Edits to a nanobody directed at a Cyanophyceae HTH crp-type protein

The target was an HTH crp-type domain-containing protein from Cyanophyceae.

Target sequence: MNSTLAKLADNHLSVAIALPKVLHLVNHGAKVYSFKRYEYIPLRSDALWQIKTGIVRSLTWDEEGNQIILGLWSTGDIIGSLMSTLDPYQMQCLNDVEVEVLPSILWEQASSAIISHCHQTQHLLSISHCRTIEIKLKKFLIWLSEKFGKPCDRGILIDLKLTHQDIAETIGSTRVTMTRALNQLRIEGVISWKNHYLTLHSSFNN

Starting nanobody binder, numbered sequentially like the target: QVQLVESGGGLVQAEGSLRLSCLVSGDVSNILFIGWYRQAPGKQREFVARILPLDQLDYADSVRGRFTISKDNSKKTLYLQMGSLQPEDTAVYYCRLKADDDYWGQGTQVTVSS

Folding the sequences together gives this model.
Amino acid sequence: MNSTLAKLADNHLSVAIALPKVLHLVNHGAKVYSFKRYEYIPLRSDALWQIKTGIVRSLTWDEEGNQIILGLWSTGDIIGSLMSTLDPYQMQCLNDVEVEVLPSILWEQASSAIISHCHQTQHLLSISHCRTIEIKLKKFLIWLSEKFGKPCDRGILIDLKLTHQDIAETIGSTRVTMTRALNQLRIEGVISWKNHYLTLHSSFNN
Amino acid sequence: QVQLVESGGGLVQAEGSLRLSCLVSGDVSNILFIGWYRQAPGKQREFVARILPLDQLDYADSVRGRFTISKDNSKKTLYLQMGSLQPEDTAVYYCRLKADDDYWGQGTQVTVSS
């Protein structure tokens, strides 16, 4: 028997209580599940998921069959159907994704990440309530650059392939309206597109 | 190219049952759902039931508990089992497959007499 287990048992961490100490000693951690682009992460009634790599979007649909994007999630974020009361609710992978199961016994330790989920959801909600499509789009692109951006020579490259339809569904607009608004930003010289990736030029922010 | 062909509509008495079928041909990627919609005379087309990825089932409140959606992948067929039918269920029923594009069948008439 490893003496490390005995030392942890002597620690008053048993007051943190319900958590099995064996979980702290398992070096290879929780099982990792892998998914491909456009695959869906299973719904679990007993656990959440933590994203290890990749990008996931959470979804619902209206009664007309229009997709409603509830959030965009990446490494470190916690997701799962237990984060929502919406029915239907789904999580779709936008690239190759690896996730770990986060069982309920570990939620207290993950409380800051769970709270972060709420903050991100409210921020996206605030963007969707902007009065004009121009304001919605600019705030959304800033948010994407903060969450998914990589510095480059011209500004910030958003490291996520998005269509005009994807953006429209996220901020509550139509593809036609979104295409017009994006083209206007391109004409103004504040964004560019290359190989399906968006770059925000240094002149965009402000 | 995707084609959807509905069948199984007809005339049925109130409280009766009917099963609709939708034969799906062709291939498509990025399927978001497959399901049933209906349109009564003079009304807008409305959602009835759909199957989402991971075989999640979604029903309109007006049919929940009375209708059952299912599929048979080997026969490439979507079904709608309609029970406890009422005159208000009288409509043309359409099969819909939503993917990158939006596909609709031609519809099948269901008429529920009192």
């Amino acid at each position: 028997m490893n003496s490390t287990l005995a030392k942890l048992a002597d620690n008053h961490l048993s007051v943190a209580i319900a958590l099995p100490k064996v979980l702290h000693l398992v070096n290879h951690g929780a099982k990792v599940y892998s998914f491909k682009r456009y695959e869906y992460i299973p719904l679990r009634s007993d656990a959440l998921w933590q994203i290890k790599t990749g990008i996931v979007r959470s979804l619902t649909w209206d009664e007309e069959g229009n997709q409603i994007i509830l959030g965009l999630w990446s490494t470190g974020d916690i997701i799962g159907s237990l984060m929502s009361t919406l029915d239907p609710y789904q999580m779709q992978c936008l690239n190759d994704v690896e996730v770990e199961v986060l069982p309920s016994i570990l939620w207290e330790q993950a409380s800051s990440a769970i709270i972060s989920h709420c903050h991100q959801t409210q921020h996206l909600l605030s963007i969707s309530h902007c009065r004009t499509i121009e304001i919605k789009l600019k705030k959304f692109l800033i948010w994407l650059s903060e969450k998914f951006g990589k510095p480059c020579d011209r500004g910030i490259l958003i490291d996520l392939k998005l269509t005009h339809q994807d953006i429209a569904e996220t901020i509550g607009s139509t593809r036609v309206t979104m295409t017009r608004a994006l083209n206007q930003l391109r004409i103004e010289g504040v964004i560019s597109w290359k190989n399906h990736y968006l770059t925000l030029h240094s002149s965009f922010n402000n | 190219q995707v084609q959807l062909v509905e069948s199984g509509g007809g005339l049925v008495q109130a409280e009766g049952s009917l099963r609709l079928s939708c034969l799906v041909s062709g291939d498509v990627s990025n399927i978001l759902f497959i399901g049933w919609y209906r349109q009564a005379p003079g009304k807008q087309r409305e959602f009835v039931a759909r199957i989402l990825p991971l075989d999640q089932l979604d029903y309109a409140d007006s049919v929940r508990g009375r209708f059952t959606i299912s599929k048979d992948n080997s026969k490439k067929t979507l079904y709608l089992q309609m029970g406890s039918l009422q005159p208000e269920d009288t409509a043309v029923y359409y099969c819909r497959l939503k993917a990158d594009d939006d596909y609709w069948g031609q519809g099948t008439q269901v008429t529920v007499s009192s």

All structures and outcomes described here are computed predictions, and none has been verified by measurement.

The first mutant changed L to F at position 52, in CDR2, where the leucine lay against target W61 and P88. With this edit, the complex was predicted to form more readily. The phenylalanine kept those partners and reached target Q90, while the binder shifted and its P53 lost contact with Q90. An aromatic ring probably fitted the tryptophan and proline surface better. This mutant became the baseline, the design on which further edits were made.

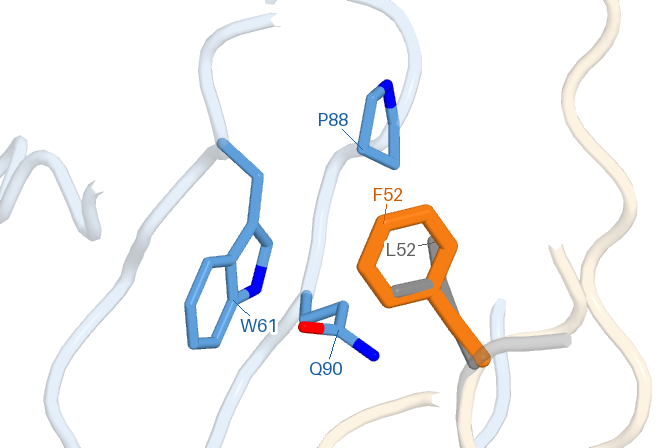
L to F at position 52, with the old side chain in gray, the new one in orange and target W61, P88 and Q90 in blue. Only one of the repeated predictions is pictured each time, with dashes for its possible hydrogen bonds; the text goes by what most predictions agree on, which may be fewer bonds.

In CDR1, L to E at position 32 replaced another leucine resting on target W61. Carrying it, the binder formed a stronger modelled interaction than the baseline did. The glutamate stayed against W61, hydrogen-bonded to it and met target Q67. Binder I31 gained a hydrogen bond to target Y40, as did binder P53 and Q56 to target Q90, which F52 no longer touched. Glutamate may suit tryptophan because it can both lie along the ring and accept a bond from its NH. The edit was kept.

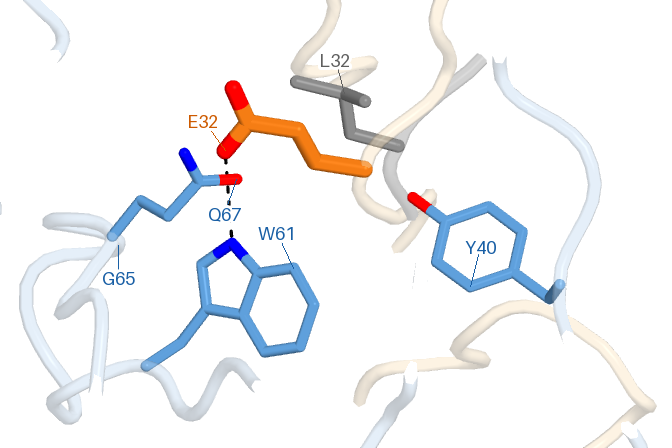
L to E at position 32, with target Y40, W61, G65 and Q67.

The neighbouring edit, F to W at position 33, enlarged a ring that contacted target W61 and G65. Taken alone, this mutant was expected to bind less tightly than the baseline. The tryptophan kept those contacts and bonded to the G65 backbone, but binder I31 lost its bond to target Y40, and binder R50 replaced Y37 and F47 at target E63. The extra bulk may have unsettled the surrounding interface. F33 was retained.

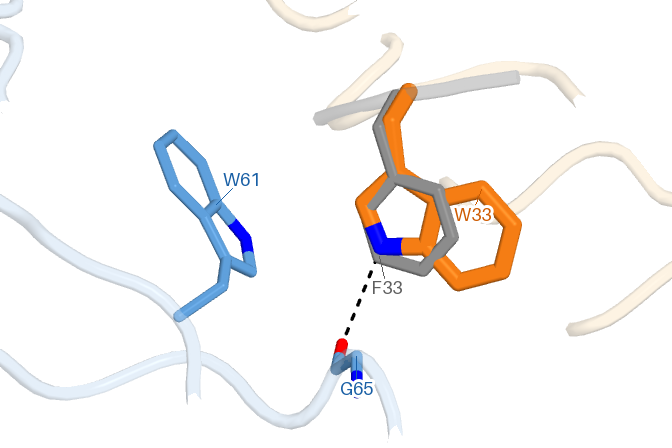
F to W at position 33, with target W61 and G65.

A CDR2 mutant combined R to K at position 50 with Q to N at position 56. The arginine had hydrogen-bonded to the target D62 backbone, while the glutamine had bonded to target D87, Y89 and Q90 and rested on P88. Predicted binding worsened sharply, and the binder could not be placed reliably. The shorter side chains may have failed to reach their partners, although their effects could not be separated. Neither edit was kept.

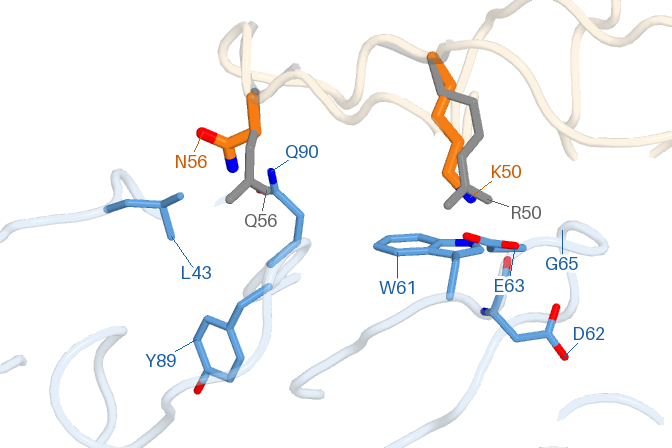
R to K at position 50 and Q to N at position 56, overlaid on the baseline pose, with target residues including D62, Y89 and Q90.

E to K at position 32 reversed the charge of the residue bonded to target W61 and touching Q67. Introducing it left computed binding about steady. The lysine lay on W61 and formed a salt bridge with target E169, while binder I31, P53 and Q56 lost hydrogen bonds. The bridge and some new packing elsewhere plausibly offset those losses. The baseline kept E32.

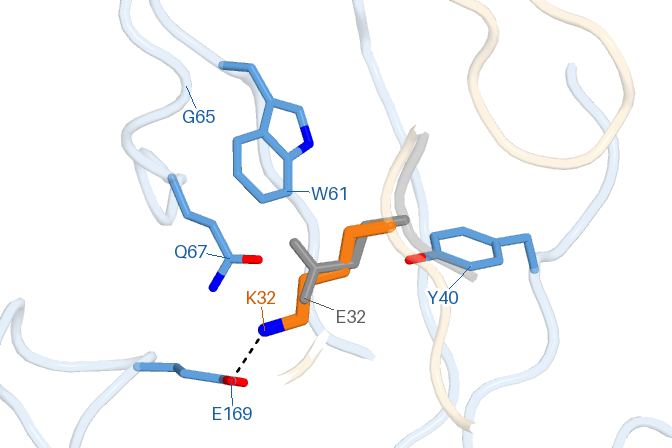
E to K at position 32, with target Y40, W61, G65, Q67 and E169.

R to S at position 50 shortened the side chain that reached the target D62 backbone. In this mutant, predicted recognition of the target was far poorer. Serine found no lasting partner, and the bonds from binder I31 to target Y40 and from binder Y37 to target E63 disappeared. Arginine's long reach and hydrogen-bonding tip probably helped secure this stretch of the target. The edit was discarded.

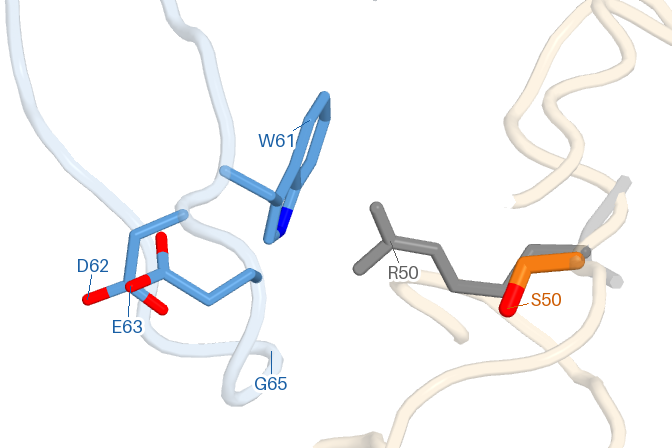
R to S at position 50, with target W61, D62, E63 and G65.

Q to V at position 56 was paired with D to G at position 58, both in CDR2. The glutamine had bonded to target D87, Y89 and Q90, whereas the aspartate only grazed P88. With these edits, the complex was predicted to form more readily. In a shifted pose, the valine brushed target L43 and Q90, the glycine made no stable contact, and binder I31 lost its bond to target Y40. The contacts did not explain the gain, and neither edit could be credited alone. Both entered the baseline.

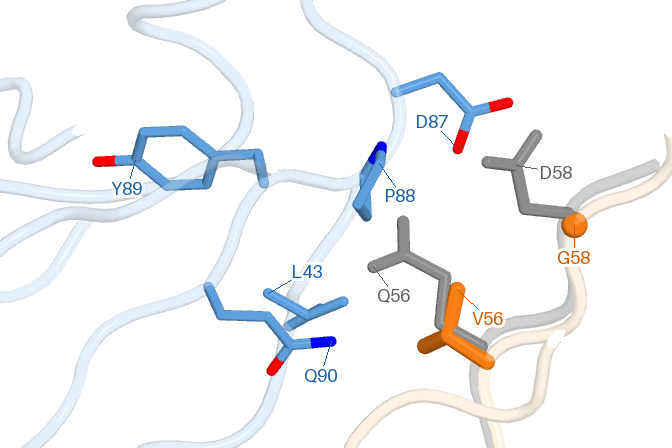
Q to V at position 56 and D to G at position 58, with target L43, D87, P88, Y89 and Q90.

The next mutant combined E to A at position 32 with F to L at position 52. Both old residues lay on target W61, the glutamate also meeting Q67 and the phenylalanine P88. Carrying these edits, the binder formed a much weaker modelled interaction than the baseline did. Leucine kept the ring's partners, but alanine scarcely reached the target. The binder moved, and its Y37, R50 and K98 lost bonds to the target backbone. Smaller side chains around W61 probably gave less support, and both edits were dropped.

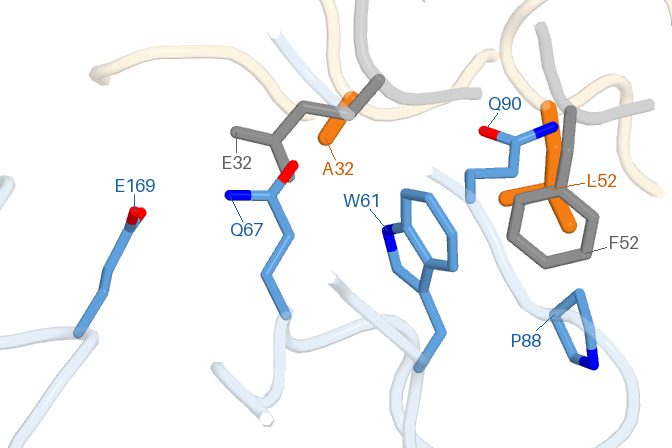
E to A at position 32 and F to L at position 52, with target W61, Q67, P88, Q90 and E169.

P to V at position 53 replaced a CDR2 proline that sat against target Y40 and Q90 and bonded to Q90 through its backbone. On its own, this mutant was expected to bind less tightly than the baseline. Valine preserved those contacts, but binder N30 lost its hydrogen bond to target Q92. Proline's rigid ring may have held the loop in a favourable shape, and it was retained.

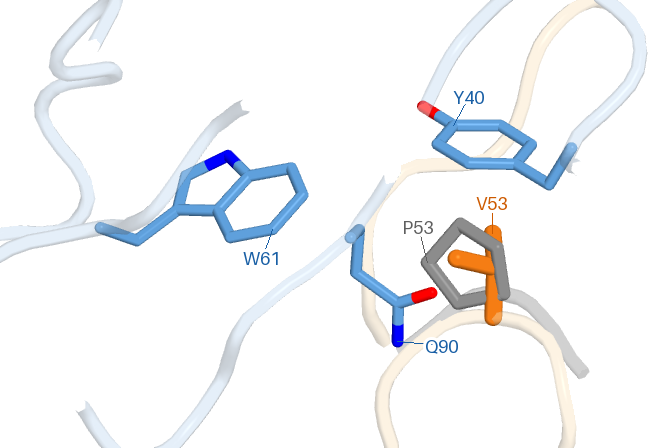
P to V at position 53, with target Y40, W61 and Q90.

F to V at position 52 removed the ring lying on target W61 and P88. Predicted binding worsened. Valine still touched both, and binder R50 and P53 gained contacts with W61, but P53 no longer packed against target Q90 and binder N30 lost its bond to target Q92. The smaller side chain probably filled the site less well. The baseline was unchanged.

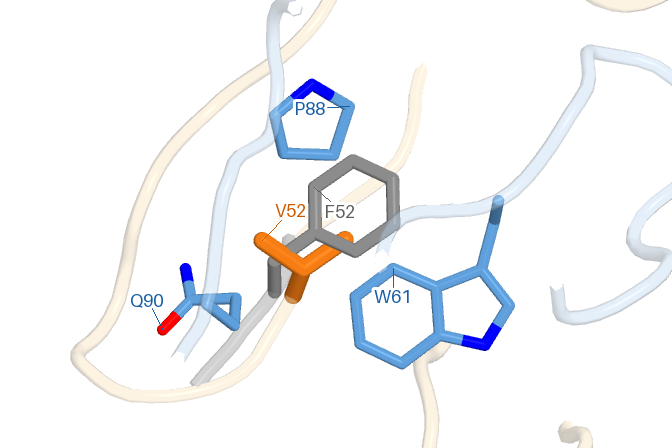
F to V at position 52, with target W61, P88 and Q90.

E to N at position 32 and F to N at position 33 together altered the CDR1 residues covering target W61, G65 and Q67. Introducing them gave much looser computed binding. Binder N32 had no persistent partner, and N33 only bonded to the G65 backbone. Despite new packing elsewhere, the repositioned binder lost the links from its N30 to target Y38 and Q92 and from its R50 to target D62. Withdrawal of this pair from W61 was a likely cause. Neither edit was carried forward.

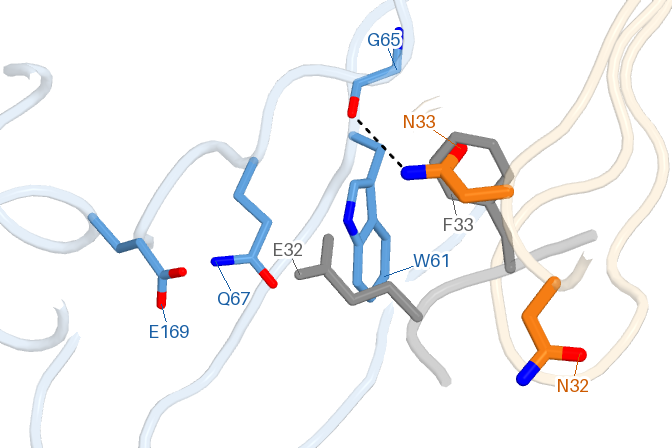
E to N at position 32 and F to N at position 33, with target W61, G65, Q67 and E169.

F to L at position 52 restored the starting residue beside target W61 and P88, this time as a single edit. Predicted recognition of the target was far poorer, and no dependable pose emerged. This supported a preference for an aromatic ring, though size alone could not explain why leucine fared worse than valine. F52 stayed.

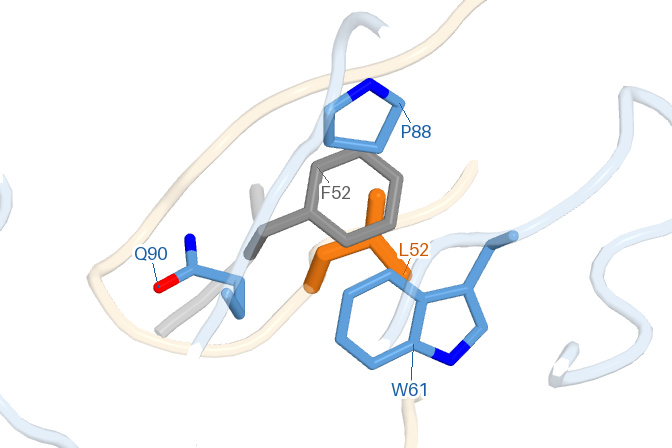
F to L at position 52, with target W61, P88 and Q90.

P to N at position 53 was combined with R to Q at position 96, in CDR3. The proline had contacted target Y40 and Q90, and the arginine had bonded to the target E64 backbone. With both edits, the complex was predicted to form much less readily. The pose changed, and asparagine kept the Y40 contact and the Q90 bond but lost the Q90 packing. Glutamine engaged nothing consistently, and binder K98 lost its bond to target G65. A more flexible CDR2, a lost CDR3 anchor or both could have been responsible. The pair was discarded.

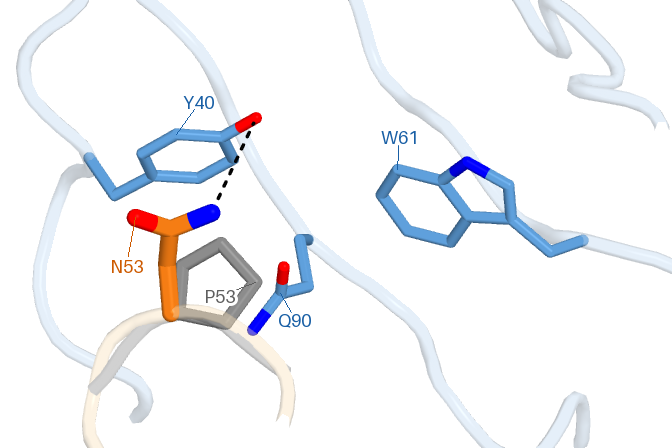
P to N at position 53, with target Y40, W61 and Q90.

E to Y at position 32 replaced the glutamate that bonded to target W61, touched Q67 and lay near the similarly charged E169. Carrying tyrosine, the binder formed a weaker modelled interaction than the baseline did. The ring lay against W61 and Q67 but bonded to target R57 instead. Binder V24 and L97 reached target L5 and T4, respectively, while binder K98 lost its bond to target G65. These gains and any relief of repulsion apparently did not repay the lost bonds. E32 remained.

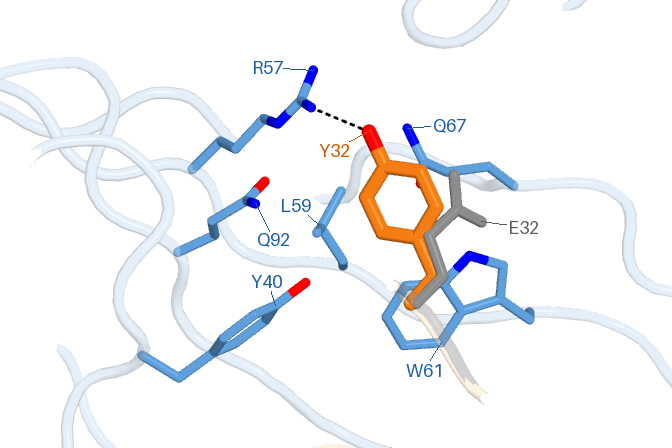
E to Y at position 32, with the baseline overlaid on the new pose beside target Y40, R57, L59, W61, Q67 and Q92.

P to D at position 53 put an acidic residue where proline met target Y40 and Q90. Taken alone, this mutant was expected to bind far less tightly than the baseline. No reliable placement was found, so contacts offered no explanation. Burying a charge may have added to the cost of losing proline's rigidity. The edit was dropped.

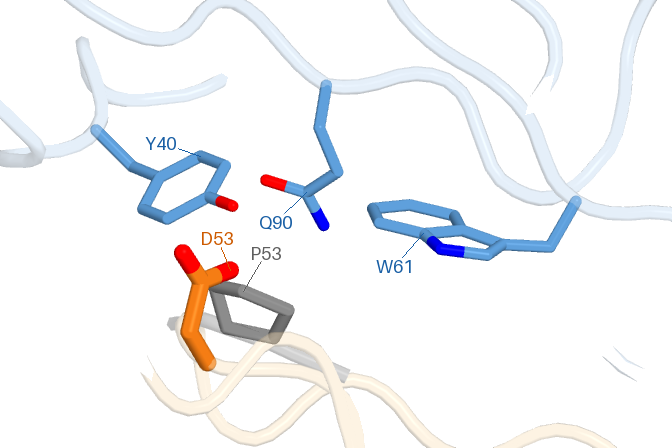
P to D at position 53, overlaid on the baseline pose, with target Y40, W61 and Q90.

Another mutant joined F to I at position 33 with R to H at position 96. The phenylalanine had covered target W61 and G65, and the arginine had bonded to the target E64 backbone. Predicted binding worsened greatly. Isoleucine touched only W61, histidine held no stable contact, and the shifted binder lost its N30 contacts and the bond from its E32 to W61. Both replacements may have been too short for the target's E64 and G65 region. Neither was kept.

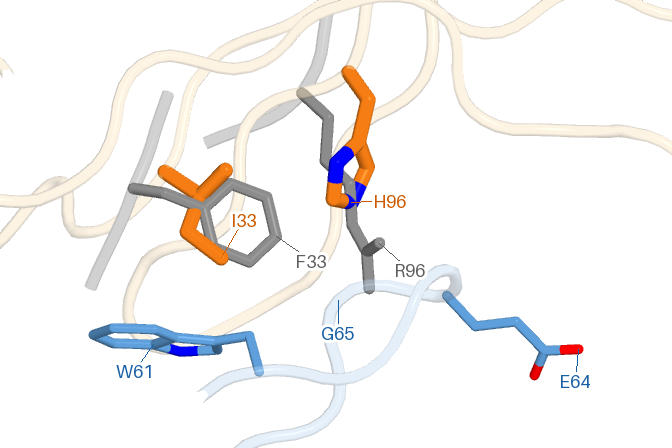
F to I at position 33 and R to H at position 96, with target W61, E64 and G65.

E to K at position 32 was repeated on the baseline now containing V56 and G58, again replacing the glutamate at target W61 and Q67. Introducing it here gave much looser computed binding. In an altered pose, lysine met target G65 and N66 rather than E169. Binder R50 gained a salt bridge with target E63, but binder F33 left target W61 and binder N30 left target Y38 and Q92. The earlier tolerance of lysine apparently depended on the CDR2 background. The edit was not adopted.

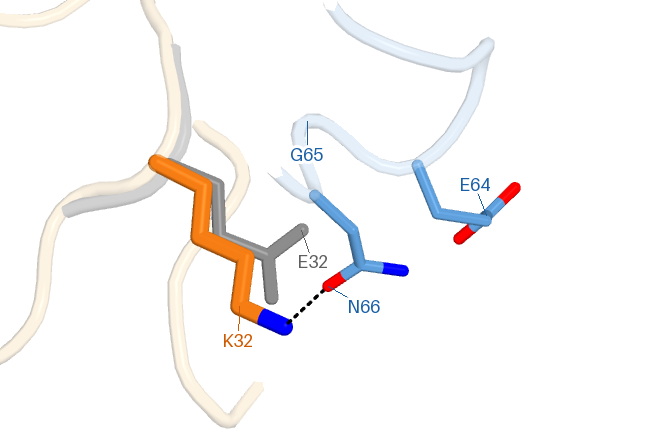
E to K at position 32, with the baseline overlaid on the new pose beside target E64, G65 and N66.

R to L at position 50 placed a hydrophobic side chain where arginine bonded to the target D62 backbone. Predicted recognition was far poorer, and the binder's placement was uncertain. Leucine's side chain cannot donate a hydrogen bond, and the serine and lysine mutants were likewise consistent with a need for arginine. R50 was retained.

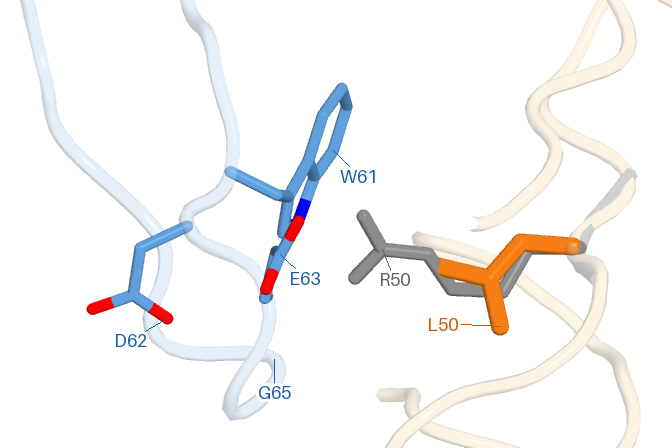
R to L at position 50, overlaid on the baseline pose, with target W61, D62, E63 and G65.

The best design overall carried L to E at position 32, L to F at position 52, Q to V at position 56 and D to G at position 58. It was predicted to bind far better than the starting nanobody, with a confidently modelled interface.

Its sequence was: QVQLVESGGGLVQAEGSLRLSCLVSGDVSNIEFIGWYRQAPGKQREFVARIFPLDVLGYADSVRGRFTISKDNSKKTLYLQMGSLQPEDTAVYYCRLKADDDYWGQGTQVTVSS

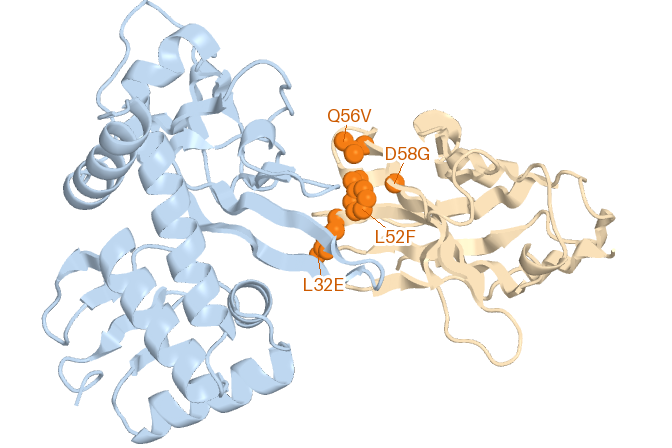
The final complex, with the target in pale blue, the binder in pale orange and the side chains that differ from the start as orange spheres.

The predictions favoured a binder that surrounded target W61, with a hydrogen-bonding glutamate at position 32 and phenylalanines at 33 and 52. They also favoured long hydrogen-bond donors along the adjoining target backbone, where binder R50, Y37, R96 and K98 reached D62, E63, E64 and G65, respectively, although only R50 was tested alone. Proline was preferred at binder position 53, against target Y40 and Q90, while the unedited binder N30, F47 and L54 completed the interface. Valine at 56 and glycine at 58 were favoured as a pair despite making little contact. The changes to avoid, by these predictions, were replacing R50 or P53, putting aliphatic residues at 52, enlarging F33 to tryptophan and stripping CDR1 contacts from target W61. At position 32, tyrosine was disfavoured, and lysine was tolerated in only one background.